Mutating a nanobody against a Streptomyces transcriptional regulator

The target is a helix-turn-helix transcriptional regulator from Streptomyces.

Target sequence, possibly one domain of the protein: MTSPSSSVQEARRALGKRLSEIRLEAGLTKRALANSLGWHESKCSRFESGTRPPSERDLRAWVLLAVHRARSRISSRRPGASRACTSSGAGWSAPA

Starting nanobody, numbered sequentially rather than by an antibody scheme: EVQLVESGGGLVQAGGSLRLSCVASGITLSNNYLAWYRQPPGNERDWVATILLSVTVYADSVKGRFTVSRDNAKNTLYLQMNSLEPEDTATYYCWDQSRKIWGQGTLVTVSS

Co-folded model of the target and the binder:
Amino acid sequence: MTSPSSSVQEARRALGKRLSEIRLEAGLTKRALANSLGWHESKCSRFESGTRPPSERDLRAWVLLAVHRARSRISSRRPGASRACTSSGAGWSAPA
Amino acid sequence: EVQLVESGGGLVQAGGSLRLSCVASGITLSNNYLAWYRQPPGNERDWVATILLSVTVYADSVKGRFTVSRDNAKNTLYLQMNSLEPEDTATYYCWDQSRKIWGQGTLVTVSS
Repeated sequence: MTSPSSSVQEARRALGKRLSEIRLEAGLTKRALANSLGWHESKCSRFESGTRPPSERDLRAWVLLAVHRARSRISSRRPGASRACTSSGAGWSAPA
Repeated sequence: EVQLVESGGGLVQAGGSLRLSCVASGITLSNNYLAWYRQPPGNERDWVATILLSVTVYADSVKGRFTVSRDNAKNTLYLQMNSLEPEDTATYYCWDQSRKIWGQGTLVTVSS
């Protein structure tokens, strides 16, 4: 039985952080994501912490669900500028 | 400074092909969640395709016709579009999820 190298562990943690960001941007809790995919919530937690690597099938499922949910939320946003300054005369630059 | 710049758009007849490029500066694209979106005239921005590591995922409307790829040496994301239809007419944007940045967009017009 072999342990992952430090570079593999770093890659797993980086991927886990990416998956967490993808989920959160889609407005999903870990429980909601797991329920939608037929997974136990601990599977999501282990992917996000990097203690369990997701398979390619897991990654595809994660991305498709997140994109579907984000499209529902994104459909209310204007394209181009992030928060367009179309409100009354305050100028249109967003704060940094 | 961090920028994404799309190119390769233009006018093409239905059934034609185009390849879009998205060149990044100020960031490295490898291992990022990268996506293509498109905005048809007068409509909302809509997801087209995503690449994360070696995994690619496509919207049903483009599956089998479009291919996303990444060239890490050139720090470039590509979208190969084949069998174009008038409904593919849109401004195409690349998106880097980790930096939350969009490119400026490149216009694709497909005439019937």

Every structure and effect described here comes from a computed prediction, and none has been measured.

1. The first mutant combines Tyr33Ala in the binder's CDR1 loop with Ser98Thr in CDR3. Tyr33 rests against the target's Arg18, Ile22 and Val63, and Ser98 also meets that arginine. Built from the starting sequence, this mutant is predicted to be the weaker binder. The nanobody shifts, with Ala33 only grazing target Arg18 and Ile22, and Thr98 grazing target Glu21. Losing the ring probably leaves a gap, although either mutation could be responsible.

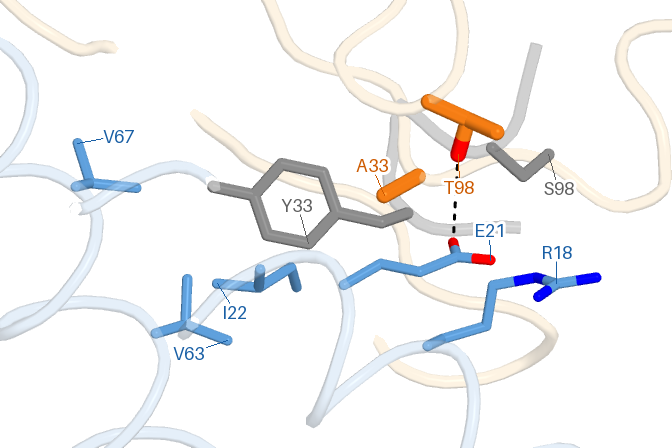
Tyr33Ala and Ser98Thr are shown with old side chains in gray, new ones in orange, and target Arg18, Glu21, Ile22, Val63 and Val67 in blue. The close-ups each come from a single predicted structure, whose polar contacts are dashed; the text counts only contacts that most of the models share.

2. Thr50Arg and Val55Leu both lie in CDR2, where Thr50 touches target Val63 and Val55 sits against target Glu56, Leu59 and Arg60. The mutant's predicted affinity, set against the parent sequence (the best design so far), comes out far behind. No reliable binding pose emerges, so new contacts cannot be read. A long, charged arginine plausibly fits poorly against a nonpolar valine, but the larger leucine may also contribute.

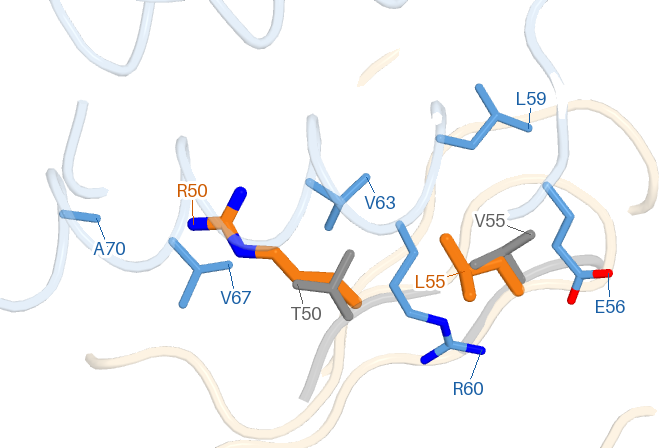
Thr50Arg and Val55Leu appear with target Glu56, Leu59, Arg60, Val63, Val67 and Ala70.

3. Ser98Tyr puts an aromatic ring in place of the small serine beside target Arg18. In predicted binding, the advantage goes to the parent sequence. Tyr98 still lies against that arginine, while the nanobody moves and its Leu52 reaches target Val63. Making room for the ring may push the binder into a less favorable position.

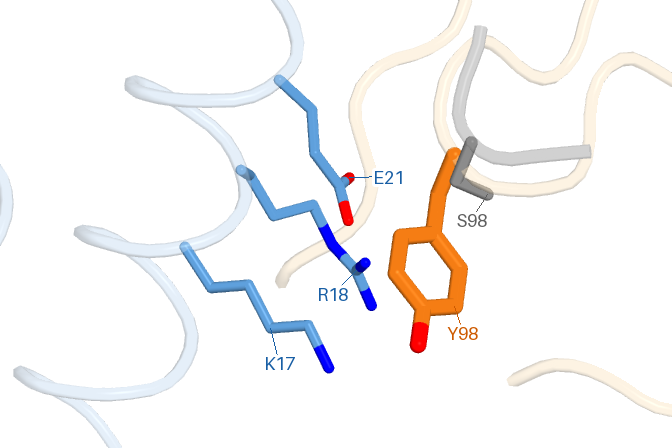
Ser98Tyr is shown beside target Lys17, Arg18 and Glu21.

4. Tyr33Phe removes only the hydroxyl from the ring that meets target Arg18, Ile22 and Val63. Made from the parent sequence, the mutant is expected to bind more weakly. Phe33 keeps target Ile22 and Val63 and adds Val67, but leaves Arg18. The hydroxyl may help seat the ring where polar and nonpolar surfaces meet.

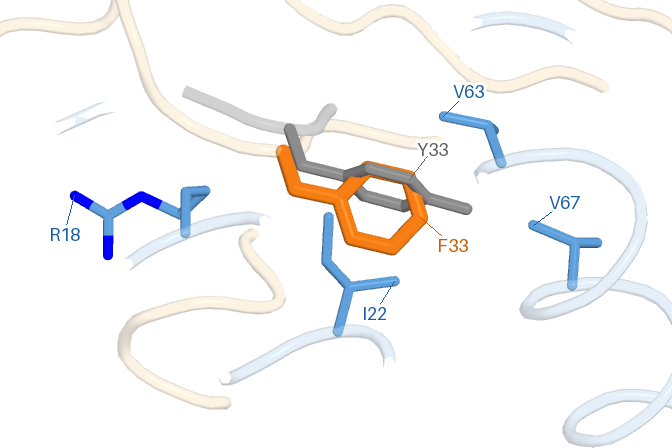
Tyr33Phe is drawn with target Arg18, Ile22, Val63 and Val67.

5. Leu52Met changes a CDR2 residue that leans on target Leu15, and Trp95Phe changes a CDR3 residue that just brushes target Glu25. Computed affinity comes out behind that of the parent sequence. In an altered pose, Met52 lies on target Ile22 and Val63, Phe95 finds no lasting partner, and binder Tyr33 loses target Val63. The flexible methionine may compete with the tyrosine for space, though the loss of tryptophan could matter too.

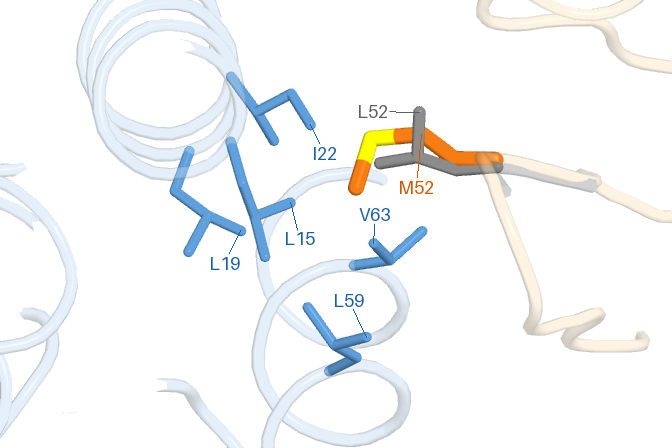
Leu52Met is shown near target Leu15, Ile22 and Val63, with the old binder laid onto the new pose.

6. Tyr33Lys trades the ring lying on target Arg18, Ile22 and Val63 for a flexible, positive chain. Modelled binding favors the parent sequence. Lys33 only skims target Arg18, Ala66, Val67 and Ala70, and the interface rearranges. Among other changes, binder Asn31 gains a backbone hydrogen bond to target Arg18, while binder Asp46 loses its salt bridge to target Arg71. Lysine probably cannot replace the ring's broad packing surface, and the nearby arginine may repel it.

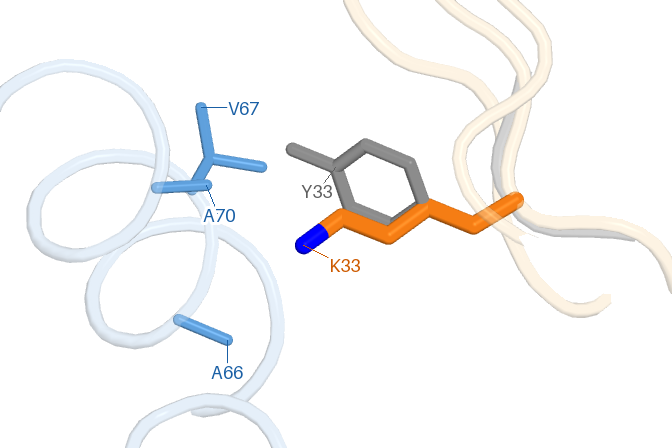
Tyr33Lys appears with target Ala66, Val67 and Ala70, with the old binder superimposed on the new pose.

7. Lys100Arg alters a CDR3 residue that lies against target Glu25 and forms a salt bridge with it. The mutant is predicted to be neither stronger nor weaker than the parent sequence, which stays unchanged. Arg100 keeps the salt bridge despite a shift in pose, suggesting that the exact shape of this side chain matters little.

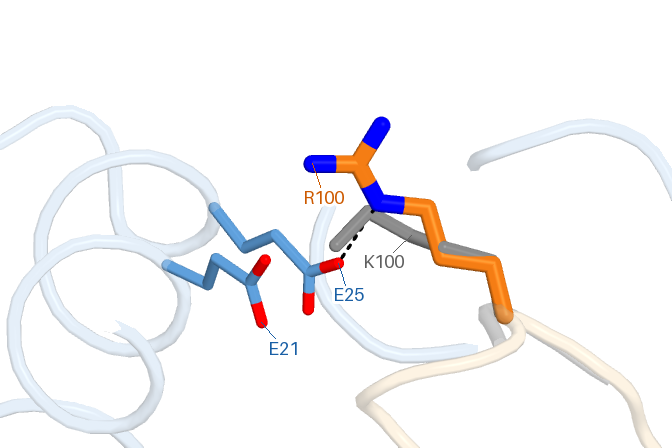
Lys100Arg is shown with target Glu21 and Glu25, with the old binder overlaid on the new pose.

8. Thr50Val and Leu52Phe change CDR2 residues that touch target Val63 and Leu15, respectively. Set against the parent sequence, predicted affinity comes out ahead. Val50 covers target Val63 and Val67, while Phe52 spans target Leu15, Arg18, Ile22 and Val63. Elsewhere, binder Trp47 picks up target His68, and binder Leu53 eases away from target Leu15. Swapping a hydroxyl for a methyl and adding a broad ring probably suit this largely nonpolar helical surface, although their contributions cannot be separated. Both mutations are carried forward into the parent sequence.

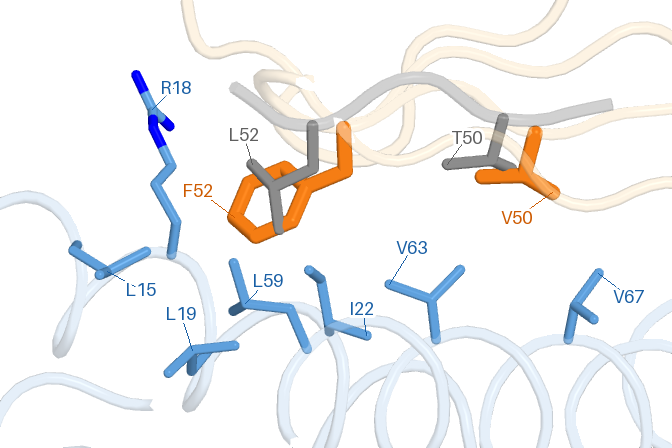
Thr50Val and Leu52Phe are drawn among target Leu15, Arg18, Ile22, Val63 and Val67.

9. Asn32Leu replaces a CDR1 residue in faint contact with target Arg18, and Phe52Leu removes the ring spanning target Leu15, Arg18, Ile22 and Val63. In predicted binding, the parent sequence has a large advantage. The nanobody moves, placing Leu32 against target Ala14, Leu15 and Arg18, and Leu52 against target Leu59 and Val63. Binder Val50 also loses target Val67. Leucine at 52 seems to bridge the helices less well than phenylalanine, but Asn32Leu may share the cost.

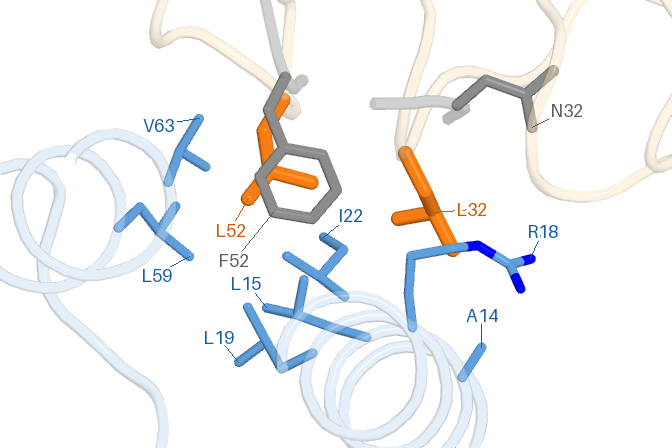
Asn32Leu and Phe52Leu appear with target Ala14, Leu15, Arg18, Ile22, Leu59 and Val63.

10. Leu53Phe enlarges a CDR2 residue that now only brushes target Leu15 and Leu59. Built from the parent sequence, this mutant is predicted to be the stronger binder. Phe53 settles on target Leu15 and Arg18, and in the adjusted pose the binder's Asn32 and Gln97 gain hydrogen bonds to that arginine. An aromatic face suits both leucine and arginine, and it may hold the latter where polar partners can reach it. Leu53Phe joins the parent sequence.

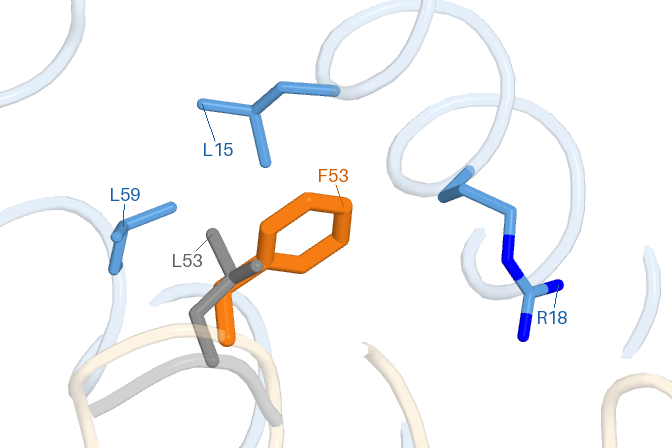
Leu53Phe is shown with target Leu15, Arg18 and Leu59.

11. Tyr33Leu substitutes a branched aliphatic chain for the ring, which in this parent sequence rests on target Ile22. The mutant's computed affinity comes out far behind. Leu33 touches target Ile22 and Val63, but the pose changes, and target Arg18 loses both its packing with binder Phe53 and its hydrogen bond with binder Gln97. Tyrosine appears to support the surrounding interface in a way that hydrophobicity alone cannot.

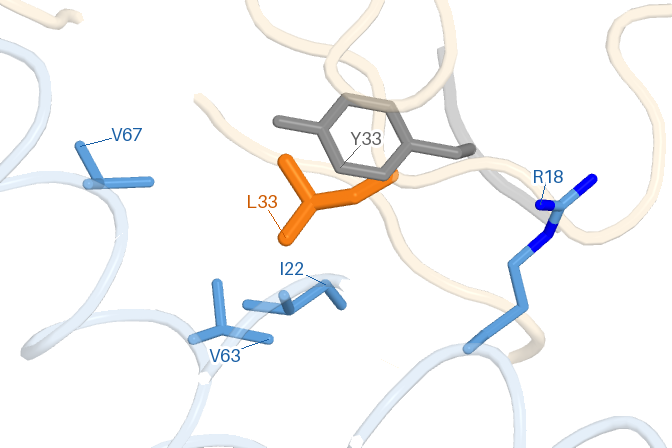
Tyr33Leu is drawn beside target Arg18, Ile22, Val63 and Val67.

12. Phe53Val shrinks the residue lying on target Leu15 and Arg18, while Gln97His replaces a CDR3 residue hydrogen-bonded to target Arg18 and Glu25. The advantage in modelled binding goes to the parent sequence. His97 preserves those bonds in a shifted pose, but Val53 reaches only target Leu15, and binder Asn32 loses its bond to target Arg18. Poorer coverage of the arginine is a likely cause, though a cost from histidine cannot be excluded.

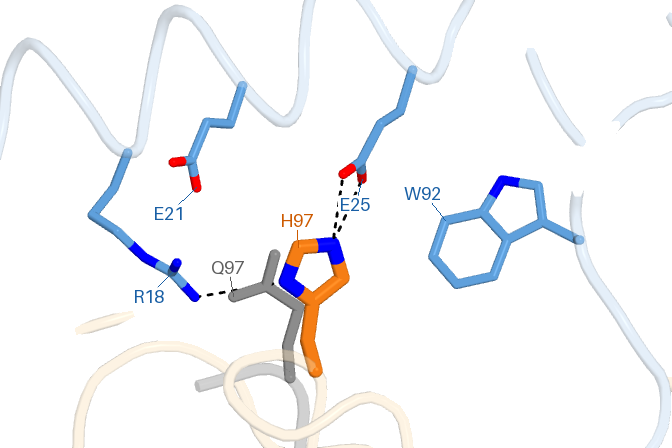
Gln97His appears with target Arg18, Glu21, Glu25 and Trp92.

13. Ser54Gln lengthens a CDR2 residue that lightly touches target Glu56 and Leu59. The mutant is expected to bind about as well as the parent sequence and is not kept. Gln54 makes fuller contact with target Glu56, but the gain may be too small to repay the cost of ordering a flexible side chain.

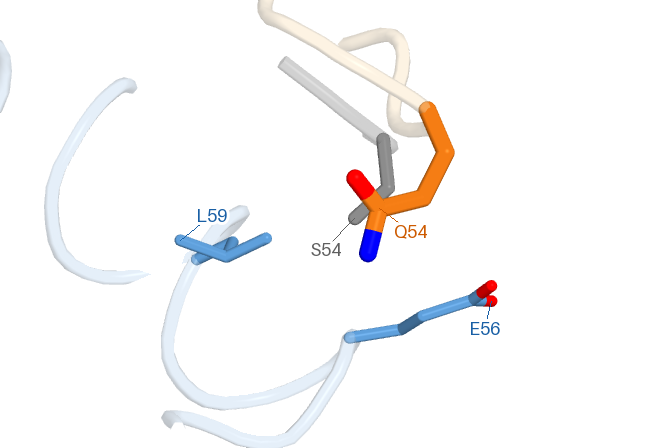
Ser54Gln is shown with target Glu56 and Leu59, with the old binder laid onto the new pose.

14. Ser54Tyr puts a ring at that same lightly engaged position, and Lys100Glu reverses the charge that pairs with target Glu25. Predicted affinity comes out even with the parent sequence, and neither mutation is retained. Tyr54 lies against target Leu15, Glu56 and Leu59 and hydrogen-bonds to the backbone of target Pro54. Glu100 has no stable partner, and binder Val50 loses target Val63 as the pose moves. A gain at 54 may offset a loss at 100, or both may matter little.

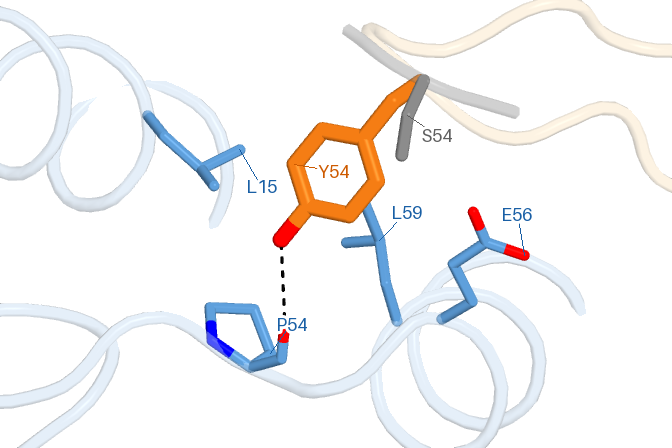
Ser54Tyr is drawn with target Leu15, Pro54, Glu56 and Leu59.

15. Asn32Leu, this time alone, removes an amide that now both touches target Arg18 and hydrogen-bonds to it. In computed binding, the parent sequence has the advantage. Leu32 keeps the packing but loses the bond. Because the two side chains are similar in size, the polar interaction is probably what makes asparagine useful here.

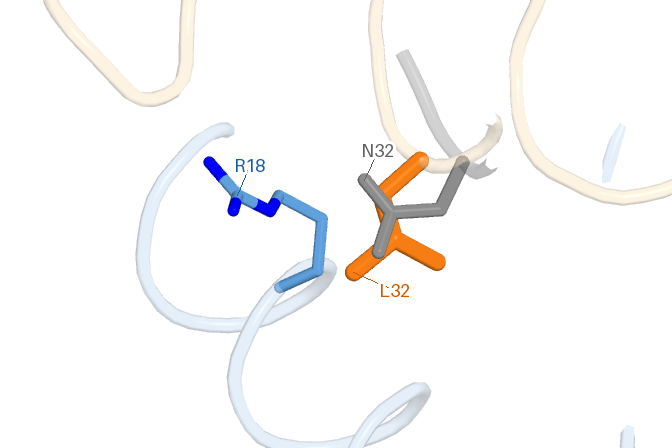
Asn32Leu is shown next to target Arg18.

16. Val50Phe enlarges the residue covering target Val63 and Val67, and Ser98Asp places a negative charge where serine hydrogen-bonds to target Arg18. Made from the parent sequence, the mutant is predicted to be by far the weaker binder. Its placement is too uncertain for contacts to explain why. Crowding at position 50 would fit the earlier result with arginine, but neither bulky residue is tested alone.

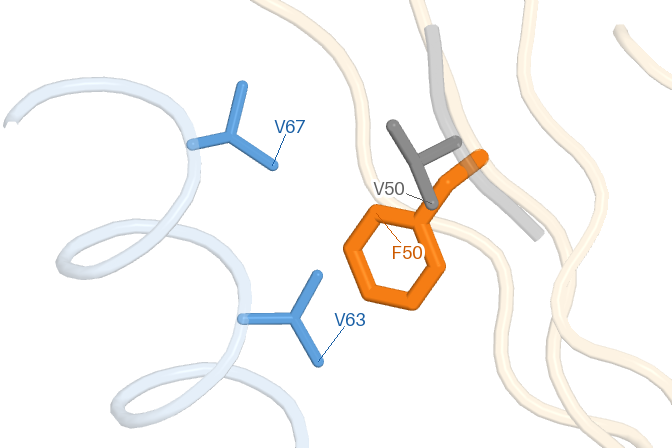
Val50Phe appears with target Val63 and Val67.

17. Phe52Val and Val57Tyr redistribute bulk within CDR2. Phe52 now contacts target Leu15, Arg18, Leu19, Ile22 and Val63, while Val57 sits on target Arg60 and Leu64. Modelled affinity falls far behind that of the parent sequence, and no dependable pose is found. Valine may leave a hollow at 52, tyrosine may be too large at 57, or both.

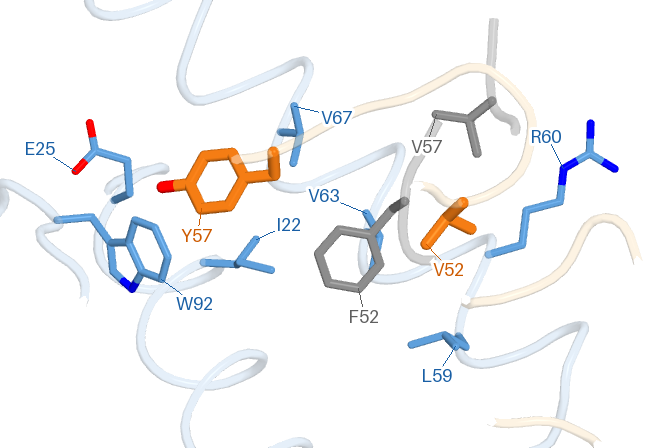
Phe52Val and Val57Tyr are shown with target residues including Ile22, Leu59, Arg60 and Val63.

18. Phe52Trp widens the ring seated among target Leu15, Arg18, Leu19, Ile22 and Val63, and Tyr58Phe takes the hydroxyl from a CDR2 residue that grazes target Leu64. Predicted binding favors the parent sequence by a wide margin. The mutant cannot be placed with confidence, so its contacts are unknown. Tryptophan may overfill the space that phenylalanine occupies, although Tyr58Phe could also play a part.

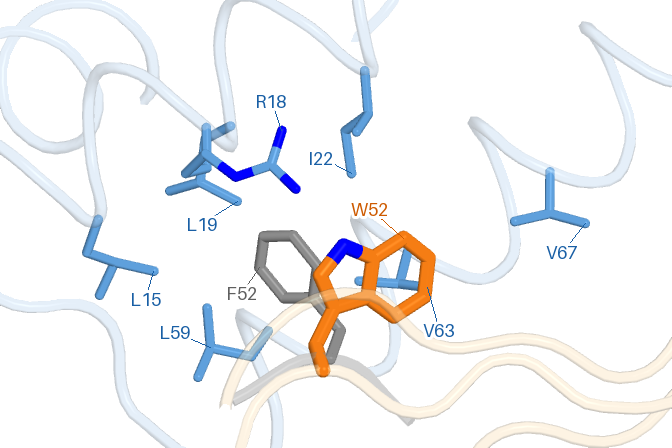
Phe52Trp is drawn among target Leu15, Arg18, Leu19, Ile22 and Val63, with the mutant laid onto the earlier design's pose.

The best design overall carries Thr50Val, Leu52Phe and Leu53Phe. It is predicted to bind far better than the starting nanobody, and its interface is modelled with confidence.

Final sequence: EVQLVESGGGLVQAGGSLRLSCVASGITLSNNYLAWYRQPPGNERDWVAVIFFSVTVYADSVKGRFTVSRDNAKNTLYLQMNSLEPEDTATYYCWDQSRKIWGQGTLVTVSS

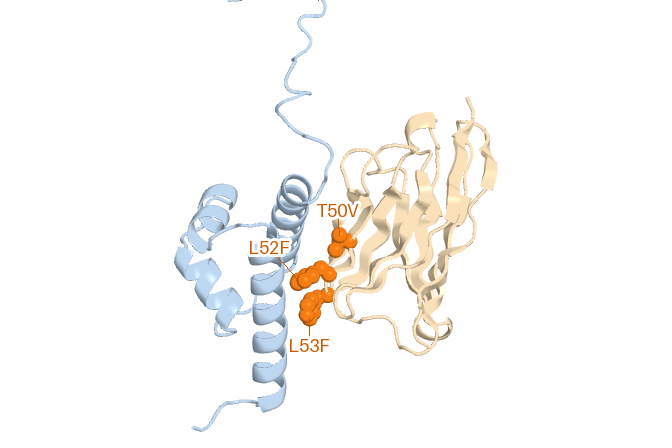
The whole final complex is shown with the target in pale blue, the binder in pale orange, and side chains that differ from the start as orange spheres.

Against this target, the predictions favor a binder whose CDR2 covers the nonpolar helical surface with well-fitted hydrophobic side chains. Phe52 lies at the center, among target Leu15, Arg18, Leu19, Ile22 and Val63. Phe53, the only gain traced to a single mutation, covers target Leu15 and Arg18. Compact valines at binder positions 50, 55 and 57 follow the target helix from Glu56 to Val67.

Around that core, the predictions favor tyrosine at binder position 33 over every replacement tried, and neutral hydrogen-bonding partners for target Arg18, supplied by the binder's Asn32, Ser98 and Gln97. At the edge, lysine or arginine at binder position 100 pairs with target Glu25, and position 54 tolerates change. In the binder's framework, Glu44 meets target Ser75 and Ser76, Asp46 forms a salt bridge with target Arg71, and Trp47 rests on target Leu64, Val67 and Arg71, though no mutant tests their importance.

The predictions argue against replacing the binder's Tyr33, removing the hydrogen bond at 32, or putting a large ring at 98. With less certainty, since the evidence comes from paired mutations, they also disfavor extra bulk at 50, 55 or 57, and anything smaller or larger than phenylalanine at 52.